# Fitting a minibinder to a methionine synthase activation domain

A phenylalanine is the landmark of this binding site, its ring projecting from a helix into a cluster of binder side chains. It belongs to our target, the activation domain of a vitamin B12 dependent methionine synthase from Veillonellaceae.

Target sequence: MTKTALHIDEIKKEKIIHYGIQRNISEMDGTAIDKAITCILDFAEPRGLYEELPYDIPSHTFLGRQPFGVEGTQILPFLKQAEIIVAMTATLGKKVDAAIDNLFLEQKFTEGMILDCTAAAALESLLNKLTEIIDITYSRDEFKTAWRVCPGEGDFPLSQQVSILTALDSAKIGITVSKSRMIEPRKTITALSGLSSLQKMCNGSCGGCSMSGHCGDEDDI

Starting minibinder, 63 residues: MEDLSEEQIEAAYKKGYYPSPVFLKLVKKDVIDKKFSEKEKEIIILYIEGLKNFLKENGIKIK

Modelled complex:
Amino acid sequence: MTKTALHIDEIKKEKIIHYGIQRNISEMDGTAIDKAITCILDFAEPRGLYEELPYDIPSHTFLGRQPFGVEGTQILPFLKQAEIIVAMTATLGKKVDAAIDNLFLEQKFTEGMILDCTAAAALESLLNKLTEIIDITYSRDEFKTAWRVCPGEGDFPLSQQVSILTALDSAKIGITVSKSRMIEPRKTITALSGLSSLQKMCNGSCGGCSMSGHCGDEDDI
Amino acid sequence: MEDLSEEQIEAAYKKGYYPSPVFLKLVKKDVIDKKFSEKEKEIIILYIEGLKNFLKENGIKIK
């Protein structure tokens, strides 16, 4: 059983603004952002799932119920070095998607765009919460997350998101992948983490590469 | 530039980014020109450009 209870601790306004600038949203006042945060907190039904995936180094393939090959080369040294590899996913649920869609239906374009950015920031918060849960779970065996990568970072393509979701049996938490590889609920995030023993990390084996920072990096260590 | 092409939308889906299907339906070029004010069109066009840039930054070719 790999399900976990999630709740949204904090949605950082600076992350919402960052997404808004990236998407050319012209007016992002604090009242509109606060309203969007309230909307996400009201409608979100957060769910998460994580699982260790066995990895075959020679073939660059994750084994398990639905095997898939790694696409990209920048992640390969991290996969080879990792002692444990954990795949994870989190979703805000279908009601958040509906809330975004309803704003666009009402032609409230700026509000819909801000809510979409706010949902993205909330997903980062859920991913960070999953990472904390994984660290707590594995601390008993003296392991901790050394790196985390989302599809789309470096040369690790976004298409690997669907591969990870399929390998996780994400239907258990209401995440479905169609034959055309579309994901529902749309506000869903995935990642891979490499865990290392605390002894290995203390010996100067640093997992603080650029890849560890892409999926909502909030490590101050 | 106009709306997102079907190829760009499909590429976004396959790469794990899923724009609102309601937004995508509303902002087709024929609908934009007939339904929306100049201010609304500017907001929409800027947002579409931003989405295209996001796709490019995530390794999705937009040309």
């Amino acid at each position: 059983m790999t399900k976990t209870a999630l709740h949204i601790d904090e949605i950082k306004k600076e992350k919402i603004i960052h997404y808004g600038i990236q998407r050319n949203i012209s007016e992002m006042d604090g009242t509109a952002i606060d309203k969007a945060i309230t909307c996400i907190l009201d409608f979100a039904e957060p769910r998460g799932l994580y699982e260790e995936l066995p990895y075959d180094i020679p073939s660059h393939t994750f084994l398990g119920r639905q095997p898939f090959g790694v696409e990209g080369t920048q992640i390969l040294p991290f996969l080879k070095q990792a002692e444990i590899i954990v795949a994870m996913t989190a979703t805000l649920g279908k009601k958040v998607d509906a809330a975004i869609d309803n704003l666009f239906l009402e032609q409230k374009f700026t509000e819909g765009m801000i809510l979409d950015c706010t949902a993205a920031a909330a997903l980062e918060s859920l991913l960070n919460k999953l990472t904390e849960i994984i660290d707590i779970t594995y601390s008993r065996d003296e392991f901790k997350t050394a790196w985390r990568v989302c599809p789309g970072e470096g040369d690790f393509p976004l298409s690997q998101q669907v591969s990870i979701l399929t390998a996780l049996d994400s239907a258990k938490i209401g995440i479905t992948v169609s034959k055309s590889r579309m994901i529902e609920p749309r506000k869903t995030i995935t990642a891979l983490s490499g865990l290392s023993s605390l002894q290995k990390m203390c010996n100067g084996s640093c997992g603080g590469c650029s890849m560890s920072g892409h999926c909502g990096d909030e490590d101050d260590i | 530039m106009e709306d997102l092409s079907e190829e760009q939308i499909e590429a976004a889906y396959k790469k794990g980014y899923y724009p609102s299907p309601v937004f995508l339906k509303l902002v087709k070029k024929d609908v934009i020109d007939k339904k929306f004010s100049e201010k609304e069109k500017e907001i929409i066009i800027l947002y579409i450009e931003g989405l295209k840039n996001f796709l490019k930054e995530n390794g999705i070719k937009i040309k």

That phenylalanine, target F104, meets binder S20, V22, F23 and L26. Nearby, the binder's fourth helix lies against target F109 and M113, while binder Y13 and Y18 reach the target stretch from M182 to R186.

All structures and binding outcomes here are computed predictions, with nothing measured in an assay. A script makes each variant by mutating the parent sequence, meaning the best design so far. Mutations always refer to the binder.

## 1. K15H, Y18I and F36L

Should we expect K15H, Y18I and F36L to boost binding?

Result: No, expect a decline.

Loop residue Y18 rests against target I183 and R186, whereas isoleucine only grazes R186. In another binder loop, L36 keeps target F109 but loses Q107. H15 in helix 1 moves closer to target L158, which apparently fails to make up for the smaller loop side chains. The starting design remains the parent sequence.

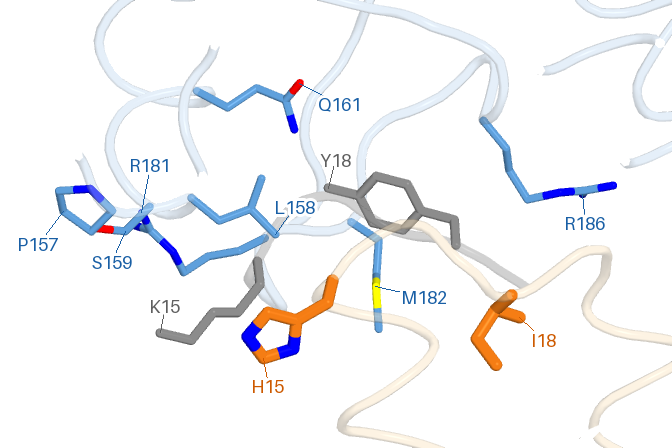
Y18I and K15H near target L158, M182 and R186, with old side chains in gray, new ones in orange and target residues in blue. These views use one predicted model apiece and draw its polar contacts as dashes; the discussion ignores those that don't recur across predictions.

## 2. Y13Q, Y18R and L46M

Does the Y13Q, Y18R and L46M variant bind less or more avidly than the parent sequence?

Result: More avidly, by prediction, so all three mutations carry forward.

Where Y13 in helix 1 simply leans on target M182, glutamine adds hydrogen bonds to the backbone of target R181 and I183. R18 also bonds to that I183 backbone and forms a salt bridge with target E184, despite the like charge of target R186 nearby. M46 in helix 4 adds packing against target N24.

The binder shifts, and its E10 pairs with target R181. Satisfying the target strand's polar groups plausibly drives the gain, though no mutation is tested alone.

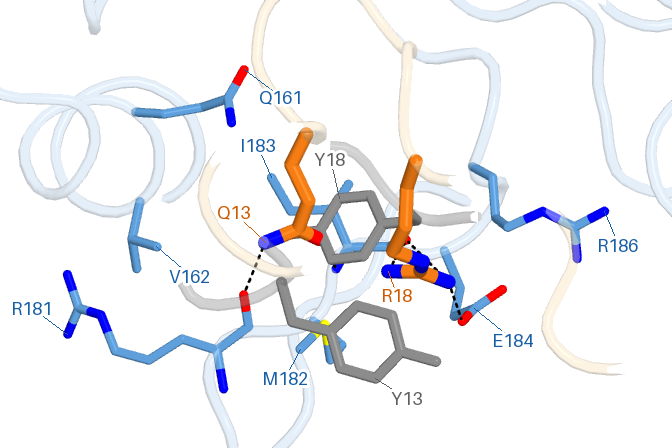
Y18R and Y13Q beside target R181, M182, I183, E184 and R186.

## 3. F36P, E49L and L51K

Can the F36P, E49L and L51K variant out-bind the parent sequence?

Result: No, it is predicted to fall far short.

In the parent, F36 lies against target F109, while E49 and L51 in helix 4 skim target residues 22 to 24. The variant cannot be placed reliably, so its contacts are unknown. Proline removes an aromatic partner for target F109 and constrains the loop, either of which could be costly.

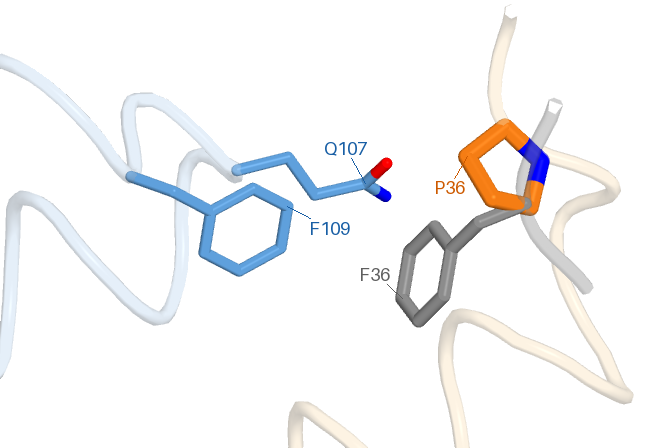
F36P with target Q107 and F109.

## 4. K35L and G50A

Are K35L and G50A likely to strengthen binding?

Result: No, expect a steep decline.

K35 in helix 3 only brushes target Q107, and G50 in helix 4 sits lightly against target Q22, R23 and N24. No dependable complex emerges after the change. Perhaps glycine allows an approach too close for even a methyl group, but losing the lysine could also matter.

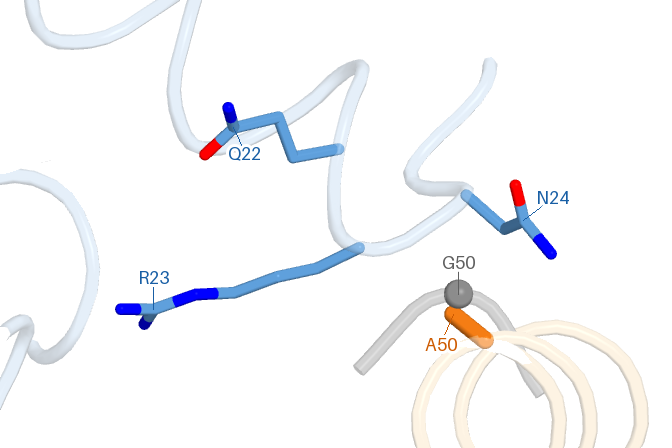
G50A facing target Q22, R23 and N24.

## 5. M46F, Y47H and I60E

With M46F, Y47H and I60E, does the binder hold its target less or more avidly?

Result: Far less avidly, the prediction says.

Y47 in helix 4 nestles among target R23, I25 and M113 and hydrogen bonds to target D116. Histidine is shorter and may be unable to do both jobs. F46 also adds bulk where methionine meets target N24, while loop residue I60 has no lasting target contact to lose. The variant's placement is too uncertain to separate these effects.

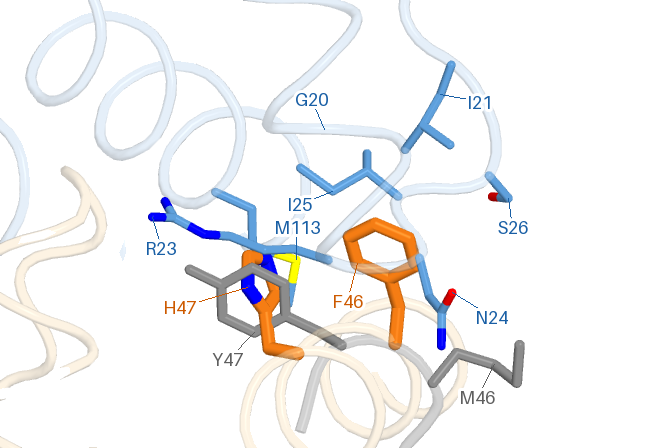
Y47H and M46F laid onto the parent's pose, near target R23, N24, I25 and M113.

## 6. K15H and R18H

Can K15H with R18H beat the parent sequence?

Result: No, modelled binding falls far short.

K15 forms a salt bridge with target E153 and touches target C150 and I189, but H15 lies against target L158 instead. H18 keeps contact with target R186 while giving up arginine's links to target M182, I183 and E184. The bridge from binder E10 to target R181 goes too. Short and mostly neutral, histidine seems a poor substitute for these long, positive side chains.

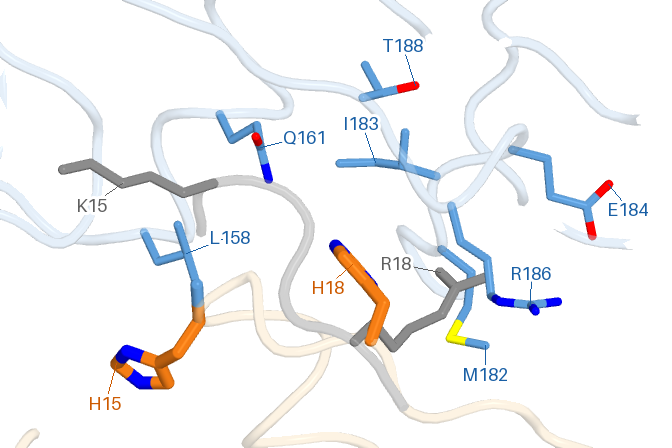
R18H and K15H near target L158, I183, E184 and R186.

## 7. E49P and K61R

Should we expect a boost from E49P and K61R?

Result: No, a large drop is predicted.

E49 makes only glancing contact with target N24, and loop residue K61 has no consistent partner, yet the variant finds no convincing binding position. Proline lacks the backbone NH that helices use for hydrogen bonding, so it may distort helix 4 close to binder Y47.

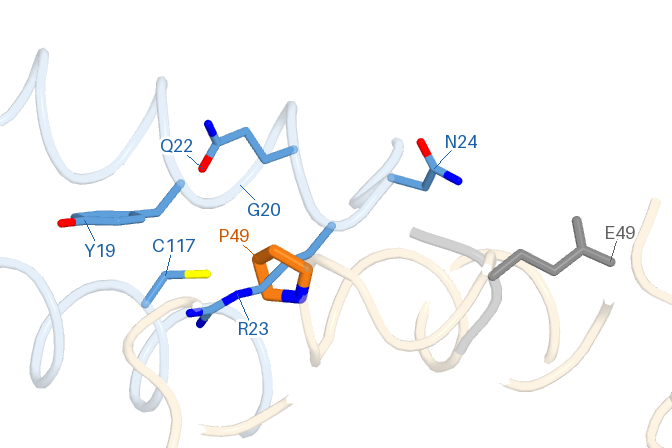
E49P laid onto the parent's pose, near target Q22, R23 and N24.

## 8. K15Y, R18L and Y47I

Does the K15Y, R18L and Y47I variant bind less or more avidly than its parent?

Result: Much less avidly, as modelled.

Y15 trades the salt bridge with target E153 for contact with target L158 and S159. L18 has no stable hold on the target, and I47 retains only target M113. The binder shifts, bringing its P19 against target F104, M113 and D116, but that packing apparently cannot replace the lost polar bonds.

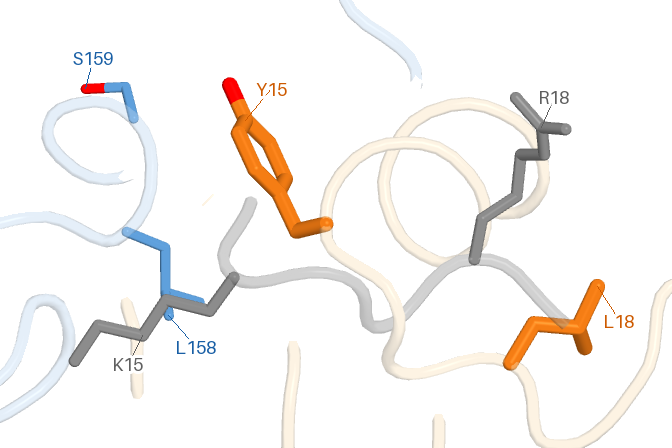
K15Y and R18L near target L158 and S159, with the old binder laid onto the new pose.

## 9. R18K, K35R and F54Y

Can the R18K, K35R and F54Y variant out-bind the parent sequence?

Result: No, it is expected to trail by a wide margin.

K18 keeps the positive charge but leaves target I183 and E184 for partners including target Q161 and T188. R35 gains a hydrogen bond to target Q107, while position 54 in helix 4 leaves target Q22. As the binder moves, helix 1 loses contacts with target G152, R181 and I183. The new bonds seem worth less than the arrangement they displace.

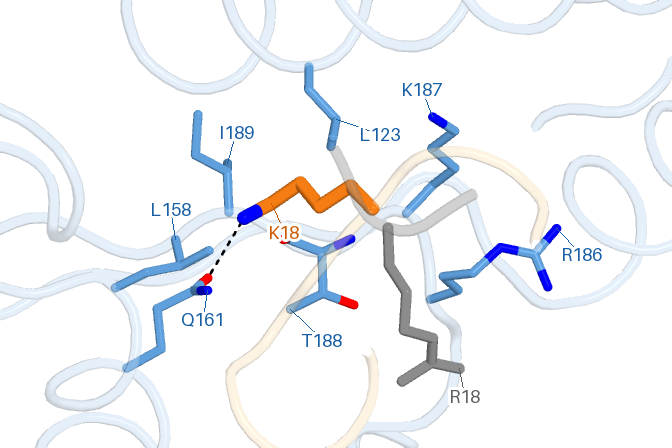
R18K among target L123, Q161, R186, K187, T188 and I189.

## 10. Y17F and I44L

Should we expect Y17F and I44L to boost binding?

Result: Yes, a boost is predicted, and this becomes the parent sequence.

Loop residue Y17 touches target Y19 and A120. Phenylalanine keeps both and adds target R23 and C117, suggesting that the ring fits this largely nonpolar patch better without a hydroxyl. In helix 4, L44 meets target F109 just as isoleucine does. The contacts point toward Y17F, although the pairing leaves the credit unproven.

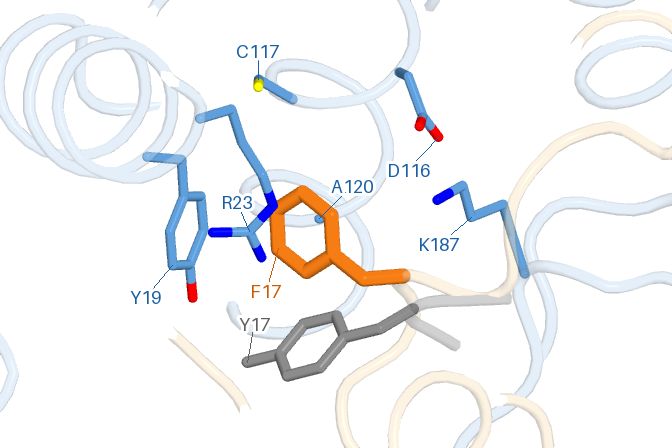
Y17F among target Y19, R23, C117 and A120.

## 11. S20F and E40I

Do S20F and E40I make the design bind less or more avidly?

Result: Far less avidly, by prediction.

The small loop residue S20 hydrogen bonds to target D101 while tucked against target F104. Phenylalanine has no hydroxyl to offer and probably crowds the spot. E40I also alters a helix 4 contact with target F109. With no trustworthy structure for this complex, the cause stays uncertain.

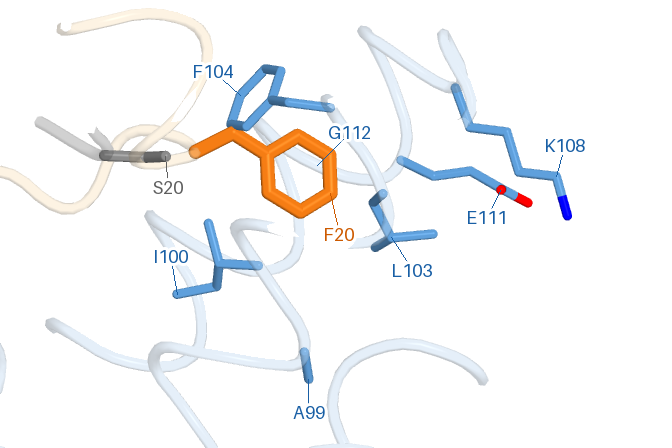
S20F laid onto the parent's pose, near target I100, L103 and F104.

## 12. V27A, L44I and M46E

Can V27A, L44I and M46E together beat the parent sequence?

Result: Yes, they are predicted to, and all three carry forward.

E46 keeps the backbone hydrogen bond to target N24 but loses methionine's packing. Position 44 returns to isoleucine, still against target F109, and position 27 in helix 2 has no regular target partner either way. Elsewhere, binder F23 gains contact with target M113, while binder E40 leaves target F109. These changes do not clearly explain the gain.

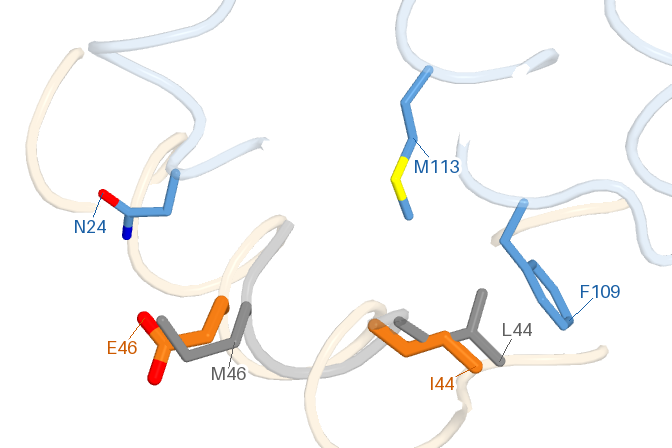
M46E and L44I with target N24, F109 and M113.

## 13. I9N, K15R and L26H

Are I9N, K15R and L26H likely to improve binding?

Result: No, expect a sharp decline.

N9 in helix 1 still touches target M182, and R15 still pairs with target E153. H26 in helix 2 keeps target F109 and adds a hydrogen bond to the backbone of target F104, though binder F54 loses target Q22. The contacts explain little of the drop. One possibility is the cost of stripping water from polar N9 and H26 beside greasy partners.

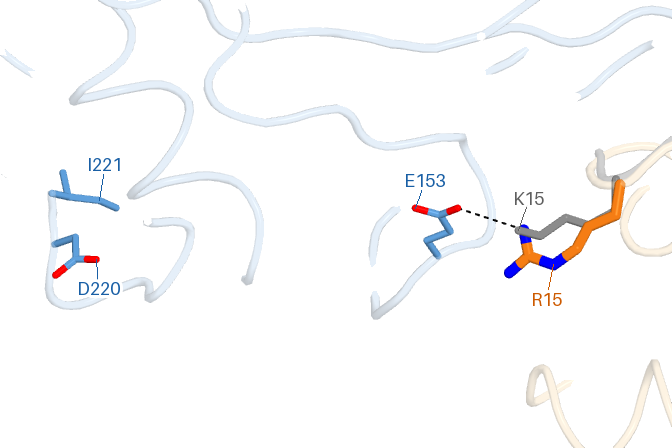
K15R with target E153, D220 and I221.

## 14. E6A, A11V and E46Q

Does the E6A, A11V and E46Q variant bind less or more avidly than the parent sequence?

Result: Less avidly, as computed.

In helix 1, A6 loses a faint contact with target M182, and V11 grazes target L158 as alanine does. Q46 preserves the backbone bond to target N24. Binder F17 and F54 slip away from target C117 and R23, respectively. Removing negative charge may contribute, but the local contacts offer no clear cause.

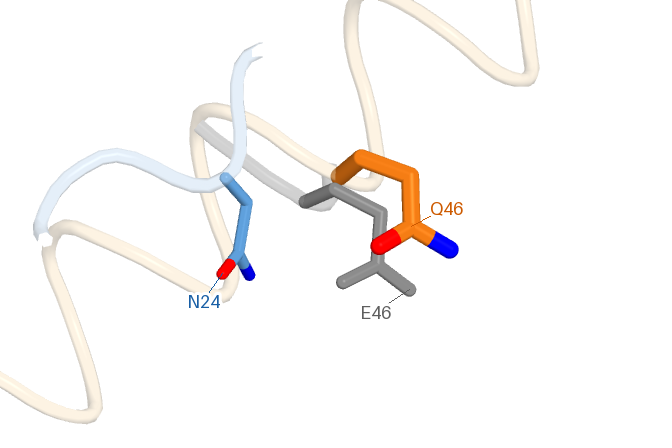
E46Q beside target N24.

## 15. K14E, F36H and Y47R

Can the K14E, F36H and Y47R variant out-bind the parent sequence?

Result: No, its predicted binding is far weaker.

K14E reverses a helix 1 charge beside target G152 and L158, possibly repelling target E153. F36H offers target F109 a more polar ring, and Y47R puts a positive charge where tyrosine meets target R23. Any of these could hurt, and the variant has no reliable placement to show which.

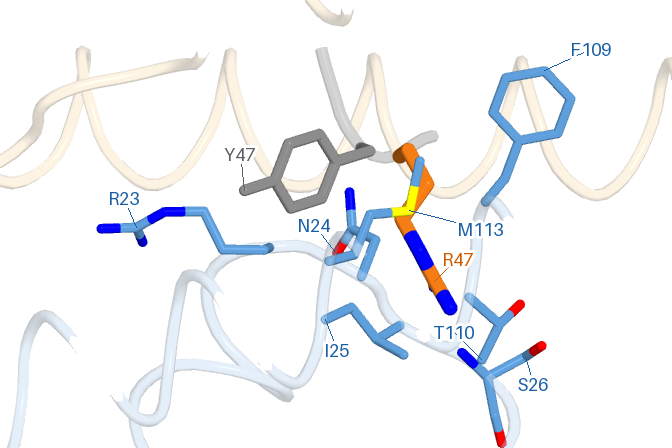
Y47R laid onto the parent's pose, near target R23, I25 and M113.

## What this target wants from a binder

The best design is variant 12, which has a confidently modelled interface and far better predicted binding than the start. Its net mutations are Y13Q, Y17F, Y18R, V27A and L46E.

Final sequence: MEDLSEEQIEAAQKKGFRPSPVFLKLAKKDVIDKKFSEKEKEIIIEYIEGLKNFLKENGIKIK

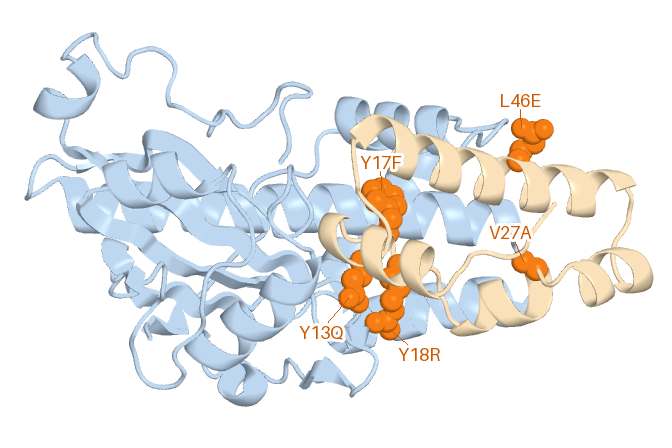
The final complex, with the target in pale blue, the binder in pale orange and side chains that differ from the start as orange spheres.

The predictions favor polar partners along the target's strand. Binder Q13 and R18 bond to its backbone, and R18 also pairs with target E184. Nearby, binder K15 supplies a positive charge for target E153.

Against the target's helices, they favor aromatic and nonpolar side chains. Binder F17 sits by target Y19 and C117, while binder V22, F23, L26, F36, I43 and I44 cover the patch formed by target F104, F109 and M113. The binder's small S20 and aromatic Y47 add hydrogen bonds to target D101 and D116. Binder position 46 reaches target N24 through its backbone and accepts several side chains.

Because the mutations come in groups, the warnings are inferences. The predictions argue against replacing binder K15, R18, F36 or Y47, enlarging its S20 or G50, making positions 9 and 26 polar, or putting proline inside helix 4.